Interviewer: The target is a DUF3562 domain-containing protein: MSSHPPVDRQPAPQARAPRSADEIEKDFLDLMMSGIPADIAHDKFERLWDETNALAASTMMTSQALPYIALLKRMHTAFDERYPRRAG

The starting nanobody, numbered sequentially along its chain, is: EVQLLESGGGEVQPGGSLRLSCAASGFEFSSNTLSWYRQAPGKQREWVSTITKRGDTLYAESVKGRFTISRDNAKNTLYLQMSSLRAEDTAVYYCAKFTLDITYGDFDFVPLYWGQGTLVTVKP

This is the structural model for those sequences.
Amino acid sequence: MSSHPPVDRQPAPQARAPRSADEIEKDFLDLMMSGIPADIAHDKFERLWDETNALAASTMMTSQALPYIALLKRMHTAFDERYPRRAG
Amino acid sequence: EVQLLESGGGEVQPGGSLRLSCAASGFEFSSNTLSWYRQAPGKQREWVSTITKRGDTLYAESVKGRFTISRDNAKNTLYLQMSSLRAEDTAVYYCAKFTLDITYGDFDFVPLYWGQGTLVTVKP
């Protein structure tokens, strides 16, 4: 029989604690300055968009939603200008 | 016009399960983030869960591990599988679609499209 050392309390499966709008915007600005191919940029943008949208929804009934809503508007405008989709 | 119709509510014993559905029409379902909210008697409406268009999910701490949100884009339907139900889960449950028309400073009247709700009652 093997013995195991005592297990330290590990962080919960929520290692992906909600990010602030400022933290997400930092990644967005890095994306905008990256110079990577457009298809990769669209994929990265969609991930930032989905994350920010979910956080806006989760905080919608409080003033905590305002930074996420403002970020959604800024990211949409800036990204669409640089990487236009021309979709209806 | 945007329409959201919740169903599947009912009365259930503690520890029981229910599956809620939200039939959606009038918008491009597959391109939208969708959410469940609930409102218990005498309380403010609170967020329960969200699913993004890519399928990523987020849950309120009070329901994490007990509720599962999912979507079927072919049927334009959002689901909430509820298990291990407790008395505090008693509420009217609403399906919601987030919109980009939200203006700064008007968060008490956030322009989400809501369904009419479906009542879930967990007996004491």
């Amino acid at each position: 029989m093997s013995s195991h050392p005592p297990v330290d309390r590990q962080p919960a499966p929520q290692a992906r604690a909600p990010r602030s709008a400022d933290e997400i915007e930092k990644d967005f600005l890095d994306l905008m300055m990256s110079g990577i191919p457009a298809d990769i940029a669209h994929d990265k943008f969609e991930r930032l968009w989905d994350e920010t949208n979910a956080l806006a929804a989760s905080t919608m009934m409080t003033s905590q939603a305002l930074p996420y809503i403002a970020l959604l508007k800024r990211m949409h405008t800036a990204f669409d200008e640089r990487y236009p989709r021309r979709a209806g | 016009e945007v329409q959201l119709l919740e169903s599947g509510g009912g009365e259930v014993q503690p520890g029981g399960s229910l599956r809620l559905s939200c039939a959606a029409s009038g918008f491009e379902f597959s391109s939208n983030t969708l959410s469940w909210y609930r409102q218990a008697p005498g309380k403010q409406r609170e967020w329960v869960s969200t699913i993004t268009k890519r399928g990523d999910t987020l849950y309120a701490e009070s329901v994490k591990g007990r509720f599962t949100i999912s979507r079927d884009n072919a049927k334009n339907t959002l689901y909430l599988q509820m298990s291990s139900l407790r008395a505090e889960d008693t509420a009217v449950y609403y399906c919601a679609k987030f919109t980009l028309d939200i203006t700064y400073g008007d968060f008490d009247f956030v322009p989400l499209y809501w369904g009419q709700g479906t009542l879930v009652t967990v007996k004491p």

Designer: Every structure and outcome here is a computed prediction, not a laboratory measurement.

Interviewer: What does R54D do in the binder's CDR2?

Designer: The modelled interface deteriorates. R54 forms salt bridges with target D43 and D50, despite lying against the like-charged R47. With aspartate, no reliable pose emerges. A negative charge probably suits those acidic neighbours poorly, and arginine stays.

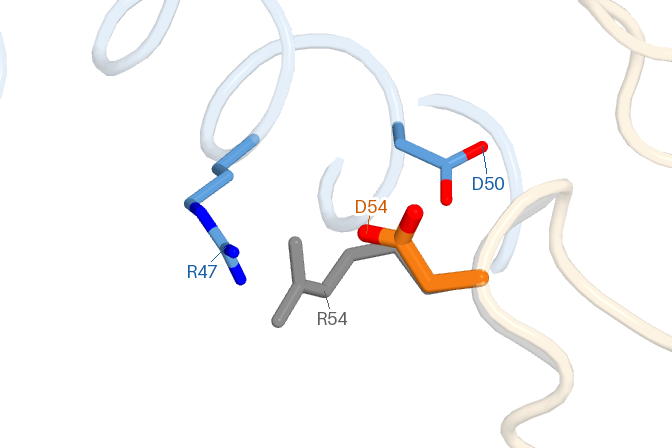
R54D beside target R47 and D50, with the old side chain gray, the new one orange and target residues blue. Each close-up shows one of several predicted models, with close polar atoms joined by dashes; the text counts only contacts that most of the models share.

Interviewer: And L112F, in CDR3?

Designer: The modelled interface holds level, so leucine remains. L112 only grazes target M60, which may leave little to lose, although the phenylalanine variant cannot be placed with confidence.

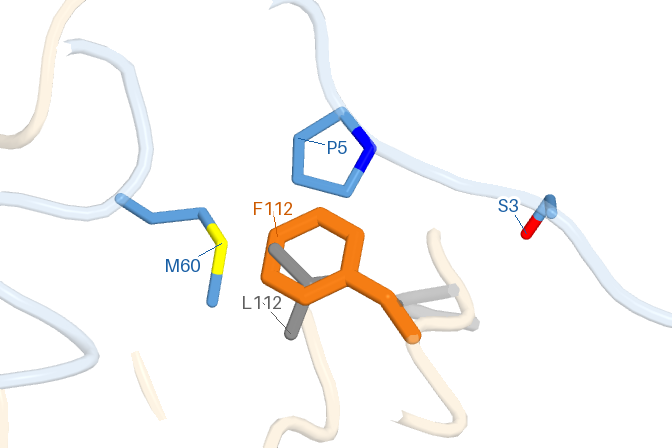
L112F with target S3, P5 and M60.

Interviewer: What about F107Q in the same loop?

Designer: There is no real change in the modelled interface. Neither side chain touches the target consistently, and the starting design remains the incumbent.

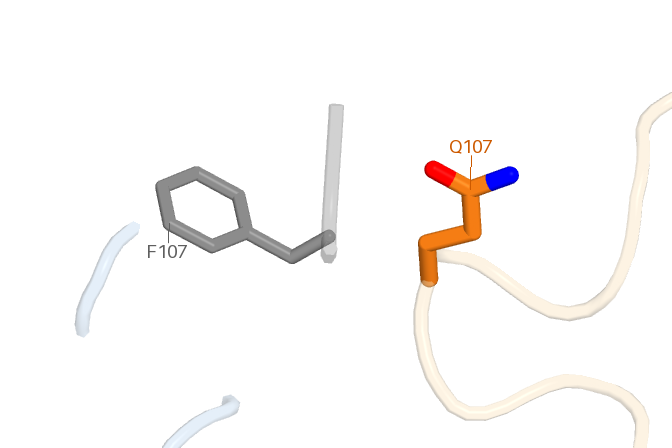
F107Q, with no target residue near enough to draw.

Interviewer: Suppose K53R in CDR2 comes with Y104L in CDR3.

Designer: The modelled interface improves, and both are carried forward. K53 has a salt bridge to target E46 and rests against D50, whereas R53 bridges to both, plausibly through its broader guanidinium group. Binder L112 also settles against target M60. Position 104 has no lasting contact either way, so arginine is the likelier contributor, but the pair cannot be separated.

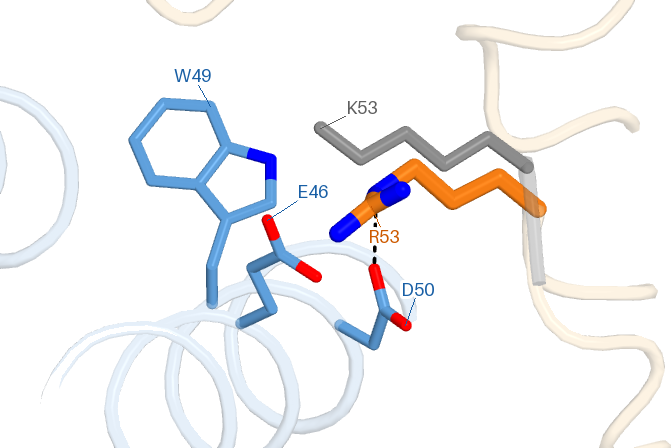
K53R with target E46, W49 and D50.

Interviewer: How does the neighbouring T52K fare?

Designer: It makes the modelled interface deteriorate. T52 sits against target D50, while the lysine variant has no dependable pose. The charge looks suitable, so perhaps lysine is too long here.

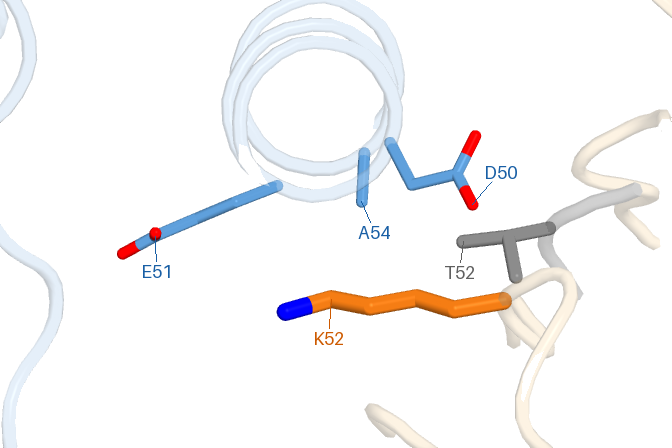
T52K with target D50, E51 and A54.

Interviewer: What happens with R53N?

Designer: The modelled interface deteriorates sharply. Arginine pairs with target E46 and D50, and without it the pose is uncertain. Short, neutral asparagine presumably offers neither the reach nor the charge of arginine or lysine.

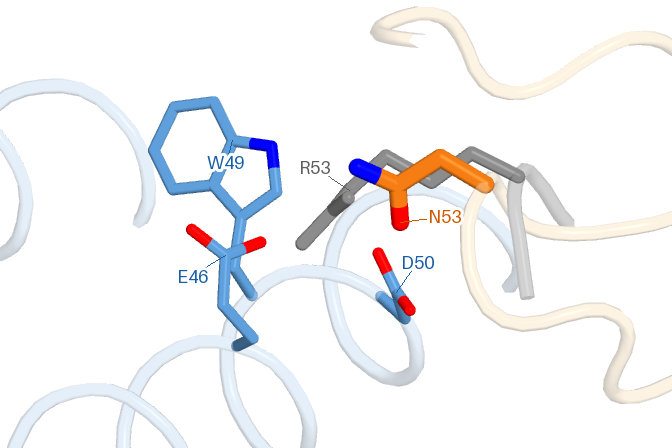
R53N with target E46, W49 and D50.

Interviewer: And P111G, back in CDR3?

Designer: The modelled interface improves greatly, making this the incumbent. Proline has no steady contact, and glycine merely brushes target M60, but other binder residues gain. The L100 backbone hydrogen-bonds to target N53, I102 meets target E46, and V110 lies against M60. Removing proline's rigid ring may let the loop settle onto the target.

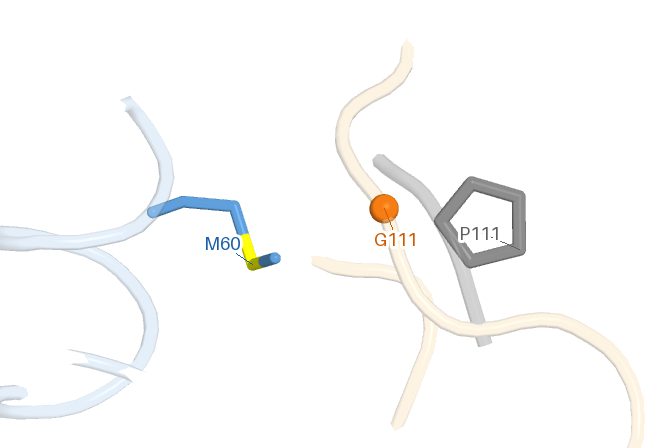
P111G beside target M60.

Interviewer: What does L100V do in that loop?

Designer: The modelled interface deteriorates, so leucine stays. In place of the backbone bond to target N53, valine makes only glancing contact with target L72 and K73. Binder T33 loses its own bond to N53, R54 stops packing against target D50, and I102 moves from target E46 to H76. The shorter, beta-branched side chain may reseat the loop.

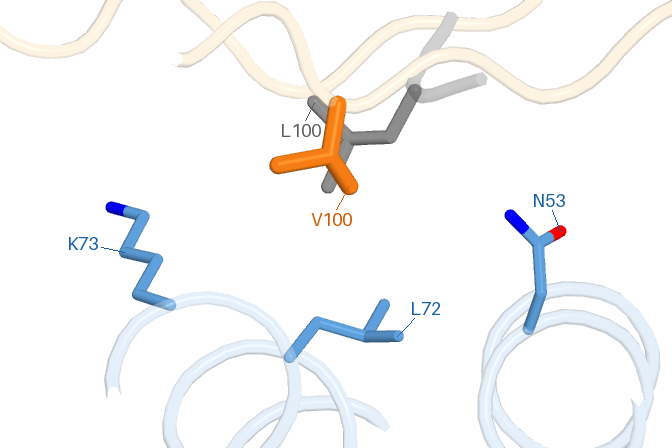
L100V with target N53, L72 and K73.

Interviewer: What about T52N in CDR2?

Designer: This substitution improves the modelled interface and joins the incumbent. Where threonine rests against target D50, asparagine hydrogen-bonds to its backbone. That seems to outweigh binder R53 losing its packing against target E46, and R54 losing salt bridges to target D43 and E46. A compact polar group apparently fits where lysine does not.

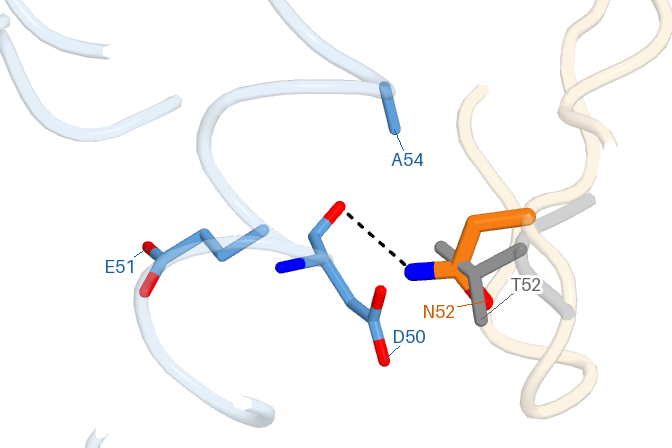
T52N with target D50, E51 and A54.

Interviewer: How do L100A and I102F fare together?

Designer: The modelled interface deteriorates. Alanine lacks the backbone bond to target N53. Position 102 leaves target E46, keeps W49 and spreads over L72, K73 and H76. Binder D108 gains a salt bridge to K73, but binder R53 loses its bridge to E46, and F107 leaves K73 and H76. The new contacts apparently fail to compensate, though neither substitution can be blamed alone.

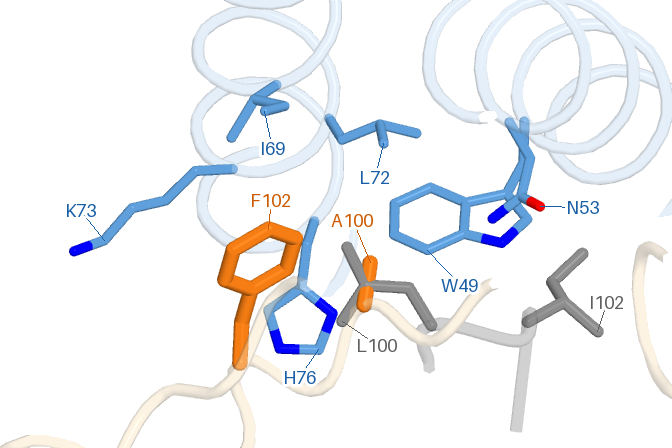
L100A and I102F with target W49, N53, I69, L72, K73 and H76.

Interviewer: And G105H with F107K, both in CDR3?

Designer: The modelled interface deteriorates severely. In the incumbent, G105 skims target H76, and F107 lies against target K73 and H76. Neither replacement holds a contact, and the pose shifts. Binder R53 loses its bridge to target E46, L100 loses its bond to target N53, and I102 slides from E46 to H76. Lysine might be repelled by K73, but the histidine could matter too.

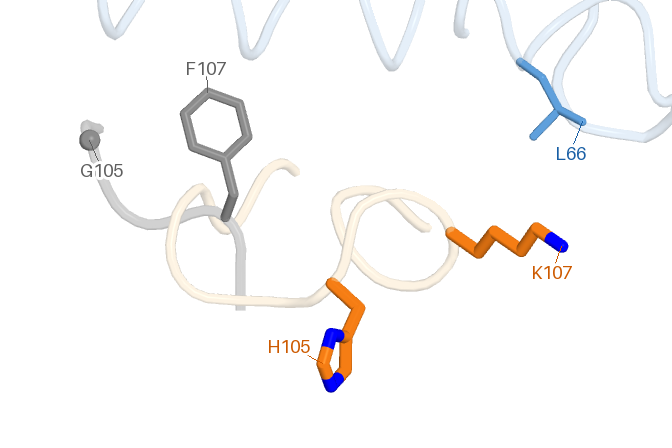
G105H and F107K with target L66.

Interviewer: What comes of L104F with V110F in that loop?

Designer: Again the modelled interface deteriorates markedly. Position 104 gives up a faint touch on target H76, while F110 covers target M60 and I69 as valine does. Binder F98, L100 and I102 gain packing against target I69, L72 and H76 respectively. However, the R53 bridge and I102 contact with target E46 disappear, as does L100's bond to target N53. The combined bulk may displace the loop.

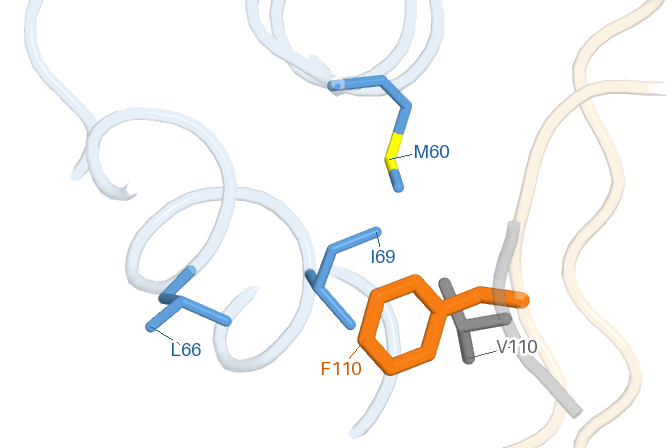
V110F with target M60, L66 and I69.

Interviewer: What does F107G do?

Designer: It leaves the modelled interface about level and is not kept. The ring's contacts with target K73 and H76 vanish, but binder I102 moves onto them from target E46 and W49, possibly compensating. Binder L100 trades its bond to target N53 for packing against L72.

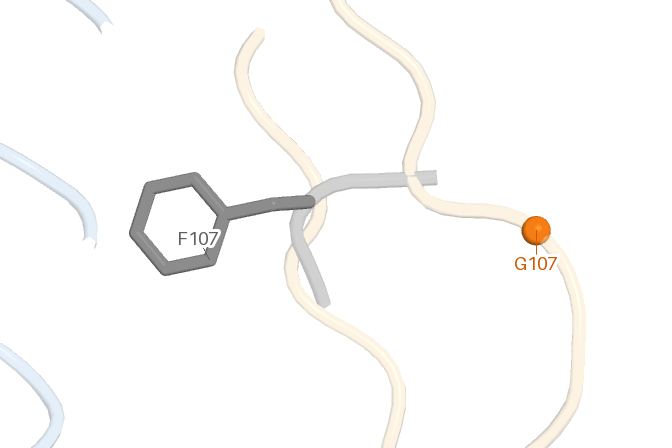
F107G, with no target residue within drawing range.

Interviewer: And T103G, also in CDR3?

Designer: The modelled interface is essentially unchanged, and threonine stays. It has no stable contact, and glycine scarcely reaches target H76, so this side chain seems to matter little.

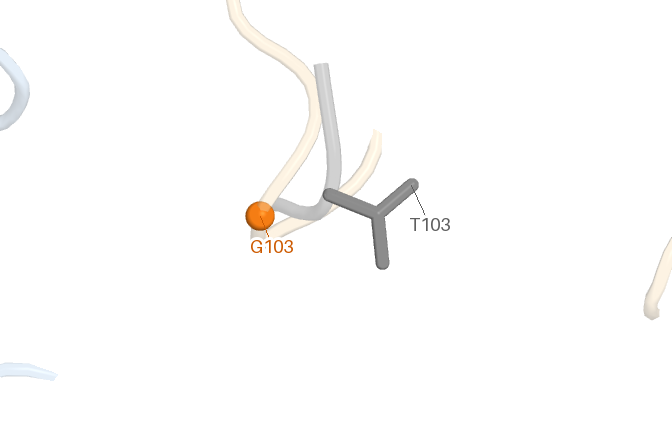
T103G, with no target residue close enough to show.

Interviewer: How about nearby D101L?

Designer: The modelled interface neither improves nor deteriorates appreciably, so the incumbent stands. Aspartate brushes target W49 and N53, while leucine holds no contact. Binder L100 swaps its N53 bond for packing against target L72, and I102 moves from target E46 to K73 and H76 as binder F107 leaves K73. These exchanges appear to balance.

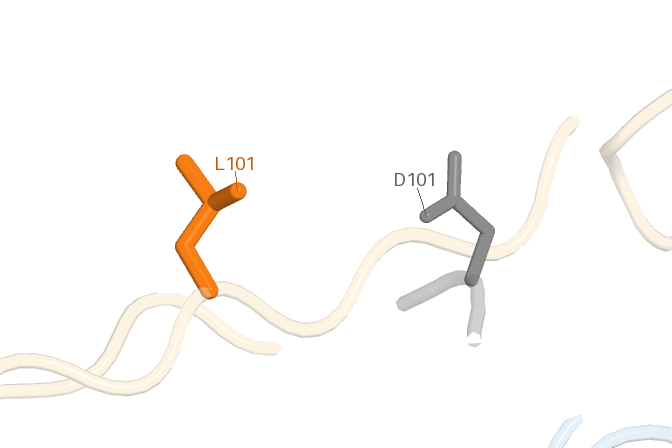
D101L, with no target residue near enough to appear.

Interviewer: What happens with F107P?

Designer: The modelled interface deteriorates. Contact from this position to target K73 and H76 disappears, and the pose shifts. As with glycine, binder L100 moves from target N53 to L72, and I102 from target E46 to H76, but here binder R53 also loses its bridge to E46. Since glycine is tolerated, proline's backbone constraint is a likelier cause than the missing aromatic ring.

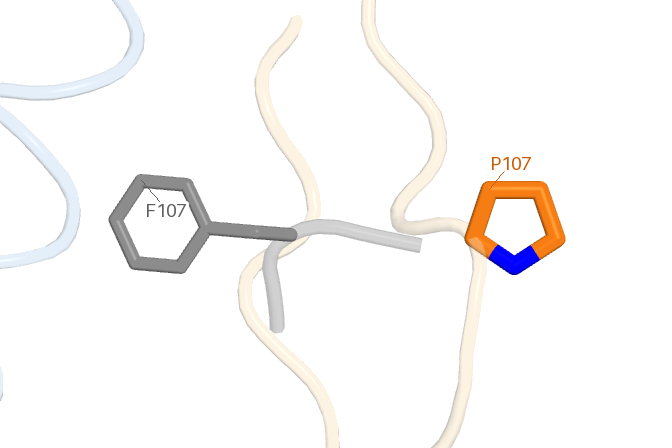
F107P, with no target residue close enough to draw.

Interviewer: Which design comes out best?

Designer: It carries T52N, K53R, Y104L and P111G, and its confidently modelled interface is greatly improved over the start: EVQLLESGGGEVQPGGSLRLSCAASGFEFSSNTLSWYRQAPGKQREWVSTINRRGDTLYAESVKGRFTISRDNAKNTLYLQMSSLRAEDTAVYYCAKFTLDITLGDFDFVGLYWGQGTLVTVKP

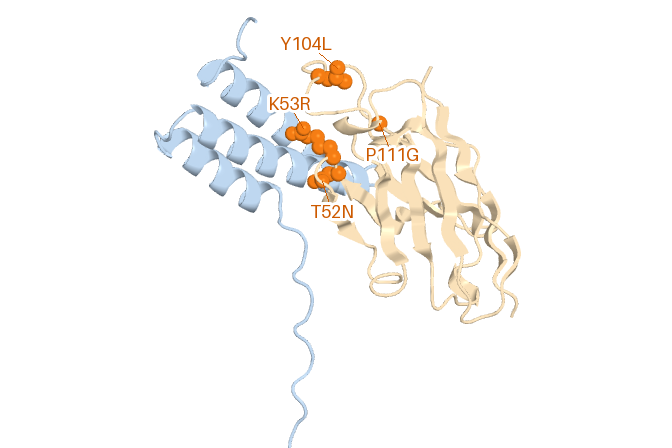
The final complex, with the target pale blue, the binder pale orange and the substituted side chains as orange spheres.

Interviewer: What does this target want from a binder?

Designer: The predictions favor arginines at binder positions 53 and 54, facing the acidic patch of target E46 and D50, and a compact hydrogen-bonding residue at 52. In CDR3 they favor glycine at 111, leucine at 100, and hydrophobic F98, V110 and L112 around target M60. Binder T33 bonds to target N53, while Y37, W47, T50, L58 and W114 cover the target from A54 to M61, though no variant tests these.

The predictions disfavor an acid at 54, a short neutral residue at 53, lysine at 52, valine at 100, proline at 107, and the pairs L100A with I102F, G105H with F107K, and L104F with V110F. Some CDR3 contacts can be exchanged at little predicted cost, but every variant modelled without the salt bridge from binder R53 to target E46 after it is introduced fares worse, even when it adds packing.